Researcher: What is the target, and where does the binder sit?

Modeller: It is photosystem reaction center subunit H from Rhodospirillales, possibly just one domain of it. The site spans strands and neighbouring loops and helices. All structures and binding effects here are computed, not measured.

Researcher: The target sequence is MASPIPQTQSTLEQRETYSLIGANKVNGTNIYNPKGDHLGEVDEVMIDKLSGKVAYAVATFGGFLGLGQSRYALPWSVLSYDTGKSGYVVNLDADTLKKAPRYENEAELSDREWGTRLHDYYGIPPYWL

The starting design, an 82-residue minibinder, is SFSDAGLTEEQRAARKNFERLSNRVENMALYLINEARKGGPSEKNLEDLRESLAALEAAAAEVGEDIEYIYALVRELYALLQ

A model of the two together, with the target as the first chain:
Amino acid sequence: MASPIPQTQSTLEQRETYSLIGANKVNGTNIYNPKGDHLGEVDEVMIDKLSGKVAYAVATFGGFLGLGQSRYALPWSVLSYDTGKSGYVVNLDADTLKKAPRYENEAELSDREWGTRLHDYYGIPPYWL
Amino acid sequence: SFSDAGLTEEQRAARKNFERLSNRVENMALYLINEARKGGPSEKNLEDLRESLAALEAAAAEVGEDIEYIYALVRELYALLQ
């Protein structure tokens, strides 16, 4: 059984269960590579207003990857939650992120030509299909 | 929340930042506790925890919140690393 001390009362009140997380709580969730190096964090989740699907995780990467705290849109399936890390794992390196389609403003995230390029880049079917 | 109704935009931003940093540090501490039980966390991740904790302390002071639940996790981590 895990130590009861790390399971404080505040954790129980922060809108998260073993399998679900409240959208406000997802901000600040850490992202690691498979080796356990800290790469960045989730900043925001973009949810399709019509379908309820998660369109993108918006993440900040820097530090270990040398990316200067840049923000990237990732299709959700790029992230795998790892309970042992209390965070997400991605198998991405700096070169992969540097070449990904970037956006400068939030309206671009709804642009279907941009979104198609992004999903094609990661090999993930677009959320709207 | 009652407290949100009385806040300026600047105060709302500070509270959101505090909550984000609190989540980051809590999750980092839980991960490193898990690693300490299995063979020890990397020094880089321990450094990242220390930096994130310092940022959280500043954010907590700005919004007037205590972070005793975080300190409890950090104390457990240090005990495992002895």
């Amino acid at each position: 059984m895990a130590s009861p001390i790390p399971q404080t009362q505040s954790t129980l009140e922060q809108r998260e269960t073993y399998s679900l997380i409240g959208a406000n709580k997802v901000n600040g969730t850490n992202i690691y590579n498979p080796k356990g190096d800290h790469l960045g964090e989730v900043d925001e989740v973009m949810i399709d207003k019509l379908s309820g699907k998660v369109a993108y995780a918006v993440a900040t990467f820097g530090g270990f990857l040398g990316l200067g705290q840049s923000r990237y849109a990732l299709p959700w399936s790029v992230l795998s939650y790892d309970t042992g890390k209390s965070g997400y794992v991605v198998n991405l390196d700096a070169d992969t992120l540097k070449k990904a389609p970037r956006y400068e403003n939030e309206a671009e995230l709804s642009d279907r030509e941009w979104g198609t390029r992004l999903h094609d880049y990661y090999g993930i079917p677009p959320y709207w299909l | 929340s009652f407290s949100d109704a009385g806040l300026t935009e600047e105060q709302r931003a500070a509270r959101k930042n505090f909550e984000r940093l609190s989540n980051r540090v809590e999750n980092m501490a839980l991960y490193l506790i898990n690693e300490a039980r299995k063979g020890g966390p990397s020094e880089k991740n321990l450094e990242d925890l220390r930096e994130s904790l310092a940022a959280l302390e500043a954010a907590a002071a700005e919004v007037g919140e205590d972070i005793e639940y975080i300190y409890a996790l950090v104390r457990e981590l240090y005990a495992l690393l002895q």

Take binder mutations R37K, A72S and E76D. Arg37 in helix 1 has no steady contact, while Ala72 and Glu76 in helix 3 graze target Ile5. Before I order them, are they predicted to hurt binding?

Modeller: No, they are predicted to be essentially neutral, so the starting design remains our template, the best so far. The pose shifts, but none of the new residues holds a contact, suggesting that these positions are peripheral.

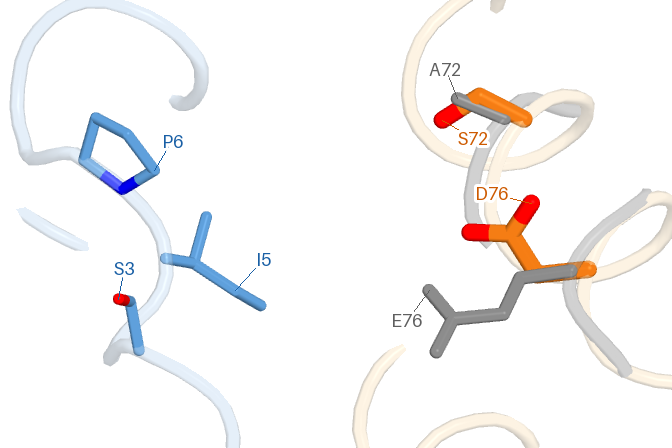
E76D and A72S with target Ser3, Ile5 and Pro6, showing old side chains in gray, new ones in orange and target residues in blue. Throughout, dashed lines are the polar contacts of just the one model drawn; the text goes by what most predictions agree on, which may be fewer bonds.

Researcher: Binder Tyr69 in helix 3 rests against target Ser10. True or false: Y69E weakens predicted binding.

Modeller: False; predicted binding barely shifts, and the template stays. The binder repositions, with Glu69 just brushing target Leu12. The ring apparently contributes little.

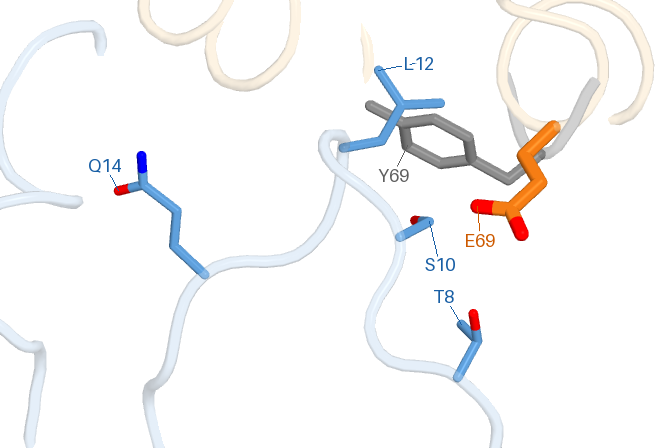
Y69E with target Thr8, Ser10, Leu12 and Gln14.

Researcher: Consider N34R, E51A and Y69E. Asn34 in helix 1 hydrogen-bonds to the backbone of target Gly84, Glu51 in helix 2 has no lasting contact, and Tyr69 meets target Ser10. Does this variant weaken or strengthen the modelled grip?

Modeller: It strengthens the modelled grip and becomes the template. Arg34 lies against target Gly84 and hydrogen-bonds to target Ser86 and the backbones of Thr83 and Gly84. Ala51 and Glu69 have no steady partners. In the shifted pose, binder Asn23 leans on target Lys25, and binder Asp48 hydrogen-bonds to target His38. Arginine's reach and multiple donors plausibly suit those backbone carbonyls, though this variant doesn't isolate its effect.

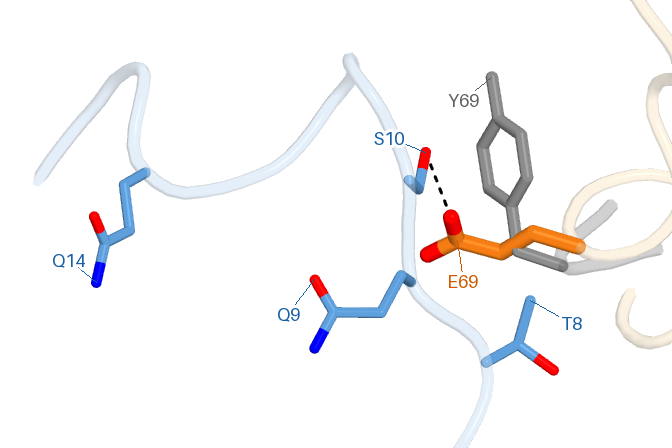
Y69E with target Thr8, Gln9, Ser10 and Gln14.

Researcher: R34P replaces that arginine, which engages target Thr83, Gly84 and Ser86. Before it goes on the order sheet, should I expect it to hurt binding?

Modeller: Yes, predicted binding suffers, so Arg34 stays. Pro34 makes no steady contact. Proline cannot donate hydrogen bonds and tends to distort helices, and either could explain the loss.

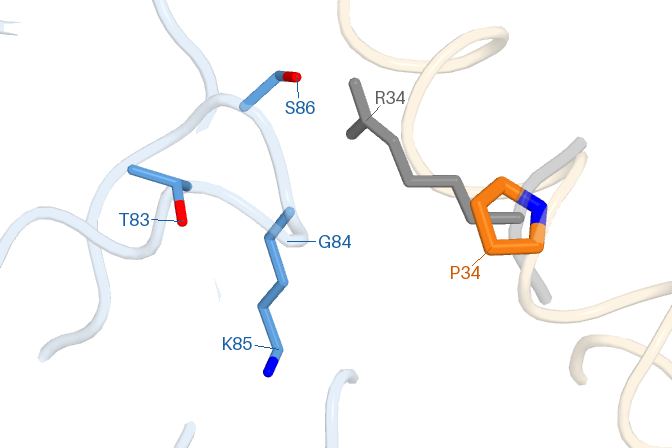
R34P with target Thr83, Gly84, Lys85 and Ser86.

Researcher: Binder Tyr31 in helix 1 nestles against target Tyr32 and Lys85 and hydrogen-bonds to the backbone of target Gly36. True or false: Y31F makes a weaker predicted binder.

Modeller: True, it is predicted to be weaker, and Tyr31 is kept. Phe31 preserves the packing but lacks the hydroxyl that reaches target Gly36, so that hydrogen bond probably matters.

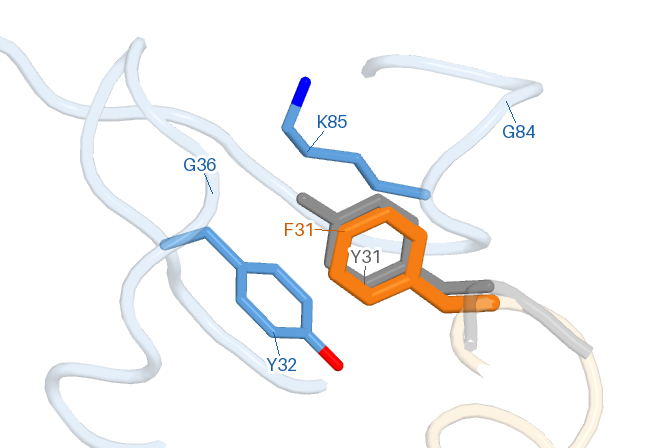
Y31F with target Tyr32, Gly36, Gly84 and Lys85.

Researcher: Binder Leu30 in helix 1 only skims target Ser86. Does L30E loosen or tighten the computed grip?

Modeller: It tightens the computed grip, and Glu30 joins the template. Glu30 hydrogen-bonds to target Ser86, and the pose shifts, adding a bond between the backbones of binder Arg24 and target Gly28. A carboxylate likely suits the serine better than leucine's hydrocarbon does.

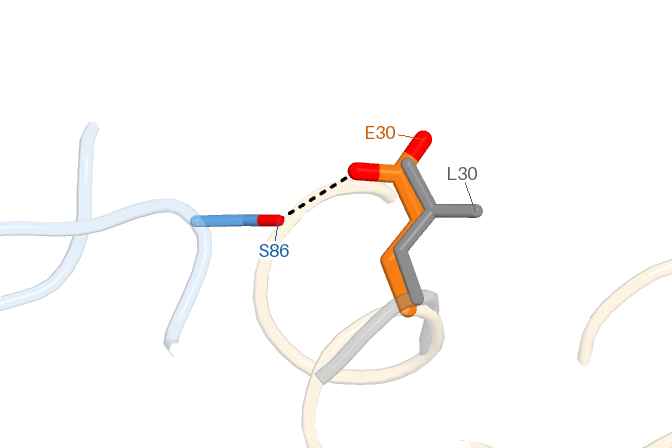
L30E with target Ser86.

Researcher: Take R24T, M28E and E69L. In helix 1, Arg24 salt-bridges to target Glu41 and bonds through its backbone to target Gly28 and Asn30, while Met28 lies against target Asn30 and His38. Glu69 grazes target Ser10. Before I order this variant, is it expected to hurt binding?

Modeller: Yes, predicted binding suffers badly, and the template stands. Thr24 still bonds to target Gly28 and Asn30 but loses the salt bridge. Glu28 only brushes target Asn30, Tyr32 and His38, Leu69 meets target Gln7, and binder Asp48 releases target His38. Lost charge pairing and packing may both contribute.

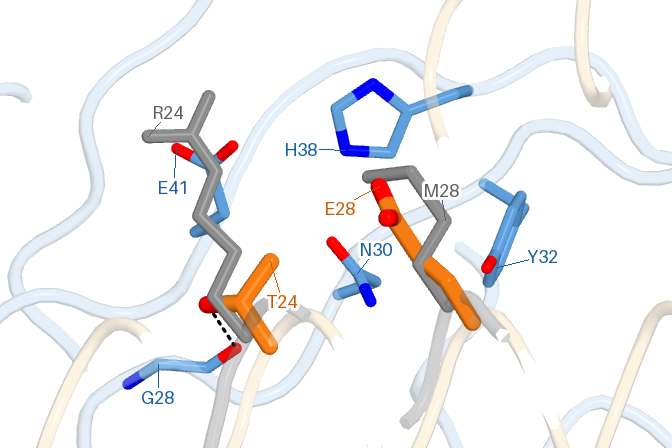
R24T and M28E with target Gly28, Asn30, Tyr32, His38 and Glu41.

Researcher: In binder helix 2, Lys44 has no steady partner and Asp48 hydrogen-bonds to target His38; Glu69 skims target Ser10. True or false: K44A, D48E and E69R together weaken predicted binding.

Modeller: False; the prediction hardly moves, so none is carried forward. Ala44 stays free, Glu48 rests on target His38, Arg69 salt-bridges to target Glu13, and binder Glu19 meets target Leu12. The contacts don't explain why the added bridge brings no gain.

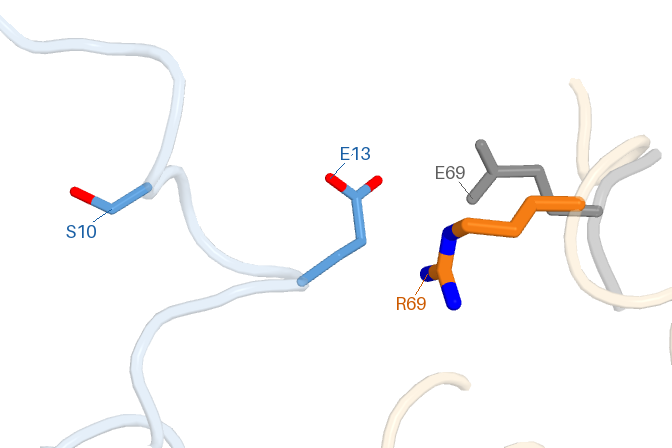
E69R with target Ser10 and Glu13.

Researcher: Consider N27S, Y31F and R34L, all in helix 1. Asn27 sits against target Ser86, Tyr31 engages target Tyr32, Gly36 and Lys85, and Arg34 bonds to target Thr83, Gly84 and Ser86. Is the modelled grip weaker or stronger?

Modeller: The modelled grip is far weaker, leaving the template unchanged. Ser27 and Leu34 make only glancing contacts, and Phe31 packs without its hydrogen bond. The pose shifts, and binder Asn23, Arg24 and Glu30 also lose hydrogen bonds, suggesting that contacts along this helix depend on one another.

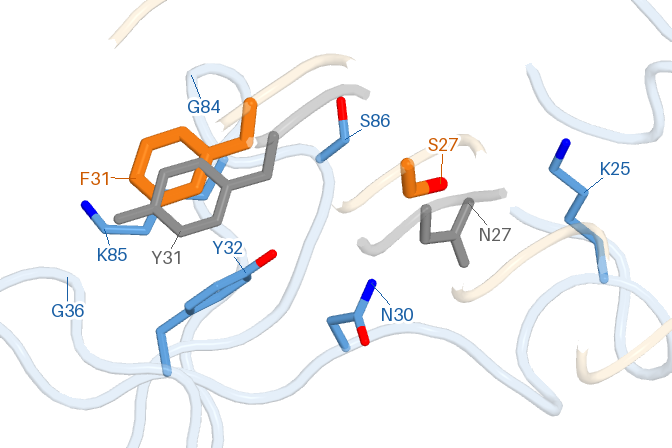
Y31F and N27S with target Lys25, Asn30, Tyr32, Gly36, Gly84, Lys85 and Ser86.

Researcher: Take N23D, R24Y and E30Q. Asn23 in helix 1 hydrogen-bonds to target Thr29 and the backbones of target Lys25 and Asn27. Arg24 engages target Gly28, Asn30 and Glu41, and Glu30 bonds to target Ser86. Before I order these, do they hurt predicted binding?

Modeller: Yes, predicted binding suffers greatly, and the template stays. No reliable pose emerges, so the new contacts are unknown. Removing an amide donor and a positive charge together could be responsible.

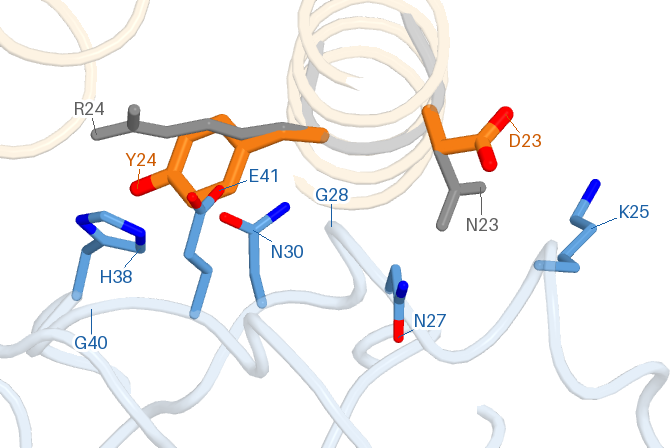
R24Y and N23D, laid onto the template's pose, with target Lys25, Asn27, Gly28, Asn30, His38, Gly40 and Glu41.

Researcher: Binder Tyr31 contacts target Tyr32, Gly36 and Lys85, Arg34 holds target Thr83, Gly84 and Ser86, and Glu69 brushes target Ser10. True or false: Y31F, R34S and E69Y make a weaker predicted binder.

Modeller: True, it is predicted to be much weaker, so we keep the template. The binder cannot be placed with confidence. Phenylalanine lacks the hydroxyl and serine lacks arginine's reach, so neighbouring anchors may be failing together.

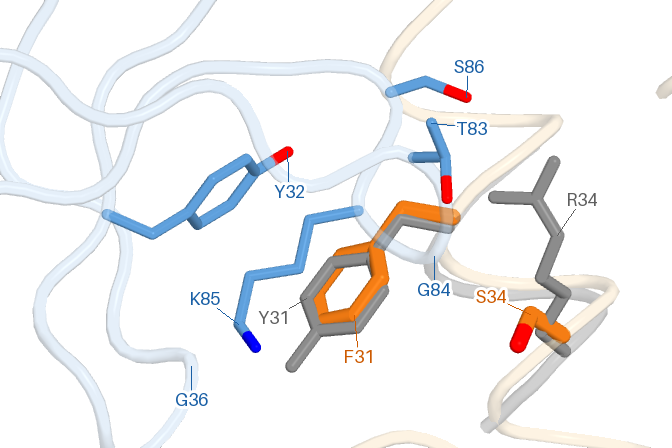
Y31F and R34S with target Tyr32, Gly36, Thr83, Gly84, Lys85 and Ser86.

Researcher: Consider N23E, M28T and R34N. Asn23 bonds to target Lys25, Asn27 and Thr29, Met28 covers target Asn30 and His38, and Arg34 bonds around target Gly84. Do they loosen or tighten the computed grip?

Modeller: They loosen the computed grip sharply, and none is kept. The pose is too uncertain to read contacts from. Shorter side chains at binder positions 28 and 34, and an acid at 23, are all possible causes.

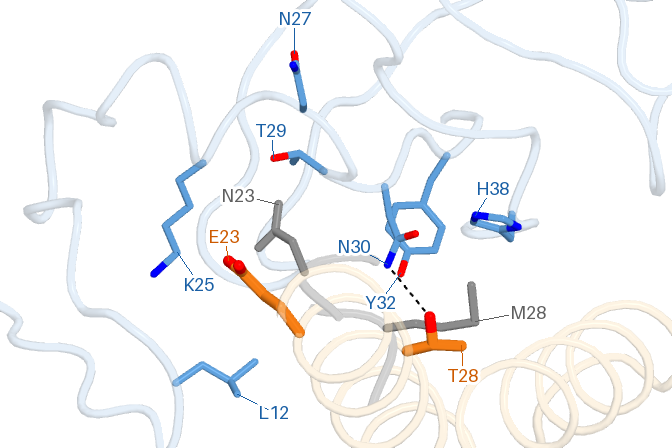
N23E and M28T with target Leu12, Lys25, Asn27, Thr29, Asn30, Tyr32 and His38.

Researcher: Binder Glu9 in helix 1 has no lasting target contact. Before I put E9P on the order sheet, is it predicted to hurt binding?

Modeller: No, the predicted effect is essentially neutral, and the template stands. Pro9 has no steady contact either. It sits near the start of the helix, where proline is probably easier to accommodate.

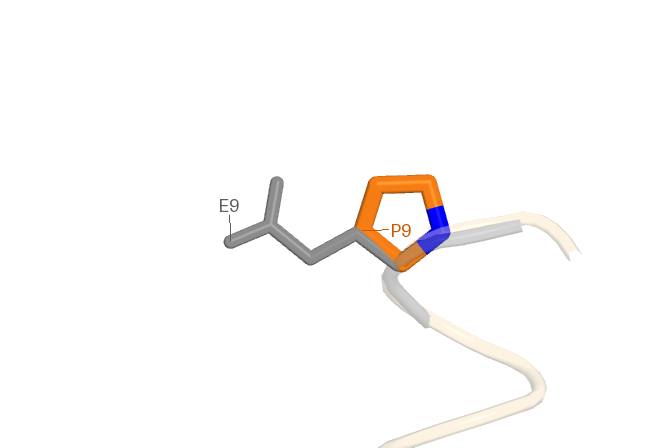
E9P, with the old binder laid onto the new pose and no target residue close enough to draw.

Researcher: Binder Arg20 in helix 1 salt-bridges to target Glu41. True or false: R20D weakens predicted binding.

Modeller: True, predicted binding weakens, so Arg20 stays. Asp20 merely grazes target Asn27 and Gly28. The bridge is gone, and an acid is probably unwelcome near target Glu41 and Asp43.

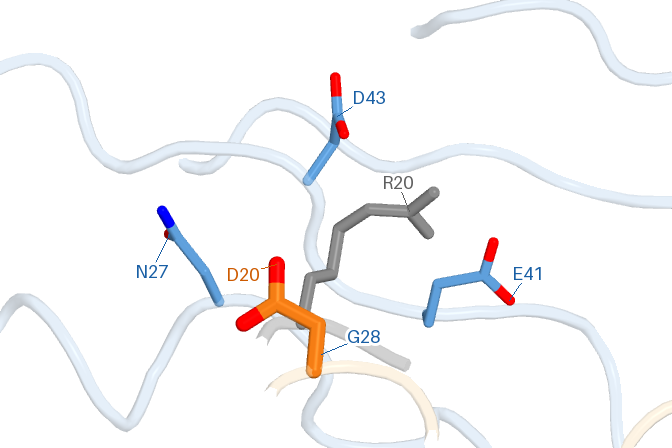
R20D with target Asn27, Gly28, Glu41 and Asp43.

Researcher: Binder Asn23 fits against target Lys25 and Gly28 and bonds to target Lys25, Asn27 and Thr29. Does N23D alone weaken or strengthen the modelled grip?

Modeller: It weakens the modelled grip greatly, and Asn23 remains. Asp23 holds no steady contact, and the pose shifts, breaking binder Arg20's salt bridge, Arg24's bond to target Gly28 and Glu30's to target Ser86. Aspartate matches asparagine in size, but its side chain cannot donate to backbone carbonyls, which likely explains the loss.

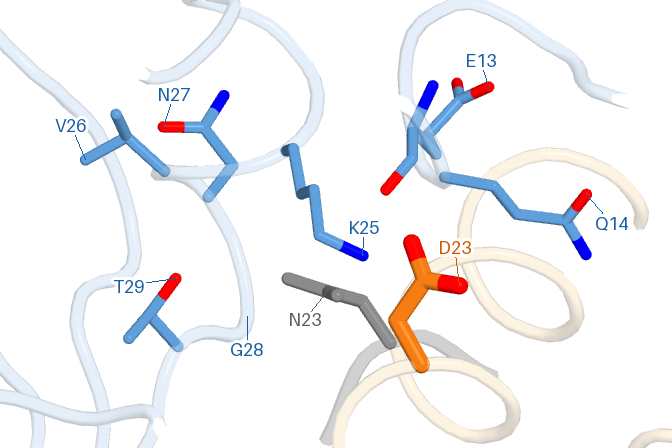
N23D with target Glu13, Gln14, Lys25, Val26, Asn27, Gly28 and Thr29.

Researcher: Take N23E, R34N and E69H. Asn23 bonds to target Lys25, Asn27 and Thr29, Arg34 to target Thr83, Gly84 and Ser86, and Glu69 skims target Ser10. Before I order them, should I expect binding to suffer?

Modeller: Yes, predicted binding suffers severely, and the template is unchanged. In a shifted pose, Glu23 salt-bridges to target Arg15, Asn34 brushes target Gly84, and His69 has no steady partner. Binder Arg20 loses its bridge, and Arg24 and Glu30 lose hydrogen bonds. The new charge pair apparently cannot replace that network.

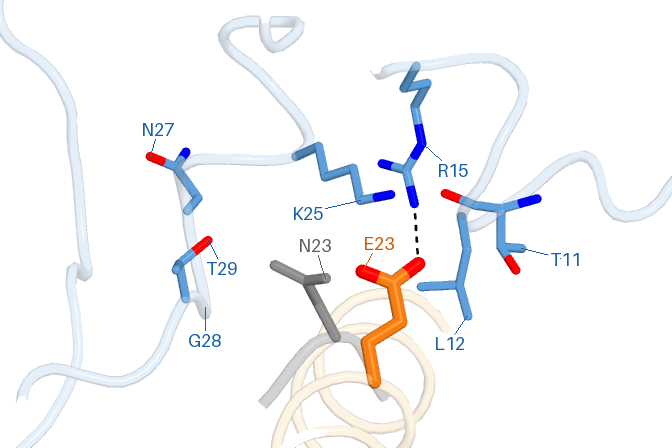
N23E with target Thr11, Leu12, Arg15, Lys25, Asn27, Gly28 and Thr29.

Researcher: Which design is best overall?

Modeller: The one carrying L30E, N34R, E51A and Y69E. It is predicted to bind far better than the start, with a confidently modelled interface. Its sequence is SFSDAGLTEEQRAARKNFERLSNRVENMAEYLIREARKGGPSEKNLEDLRASLAALEAAAAEVGEDIEEIYALVRELYALLQ

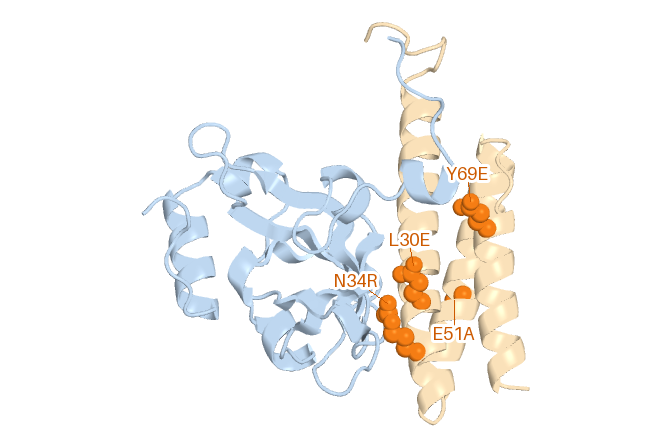
The whole final complex, with the target pale blue, the binder pale orange and side chains that differ from the start as orange spheres.

Researcher: What does this target want from a binder?

Modeller: The predictions favor a largely polar face on helix 1 that hydrogen-bonds to exposed target backbone. Single mutations support asparagine's amide at binder position 23, tyrosine with its hydroxyl at 31, glutamate at 30 for target Ser86, and arginine at 20 for target Glu41. At 34 they favor arginine, a long donor reaching target Thr83 and Gly84, although only proline replaces it in isolation.

Binder Arg24, Asn27 and Met28 look worth keeping for charge pairing and packing, but that evidence comes from combined mutations. Helix 2 adds hydrogen bonds from Asn45 and Asp48 around target His38, while binder positions 9, 69, 72 and 76 seem to matter little. The predictions favor avoiding acids at 20 and 23, phenylalanine at 31, and proline or, less certainly, shorter side chains at 34.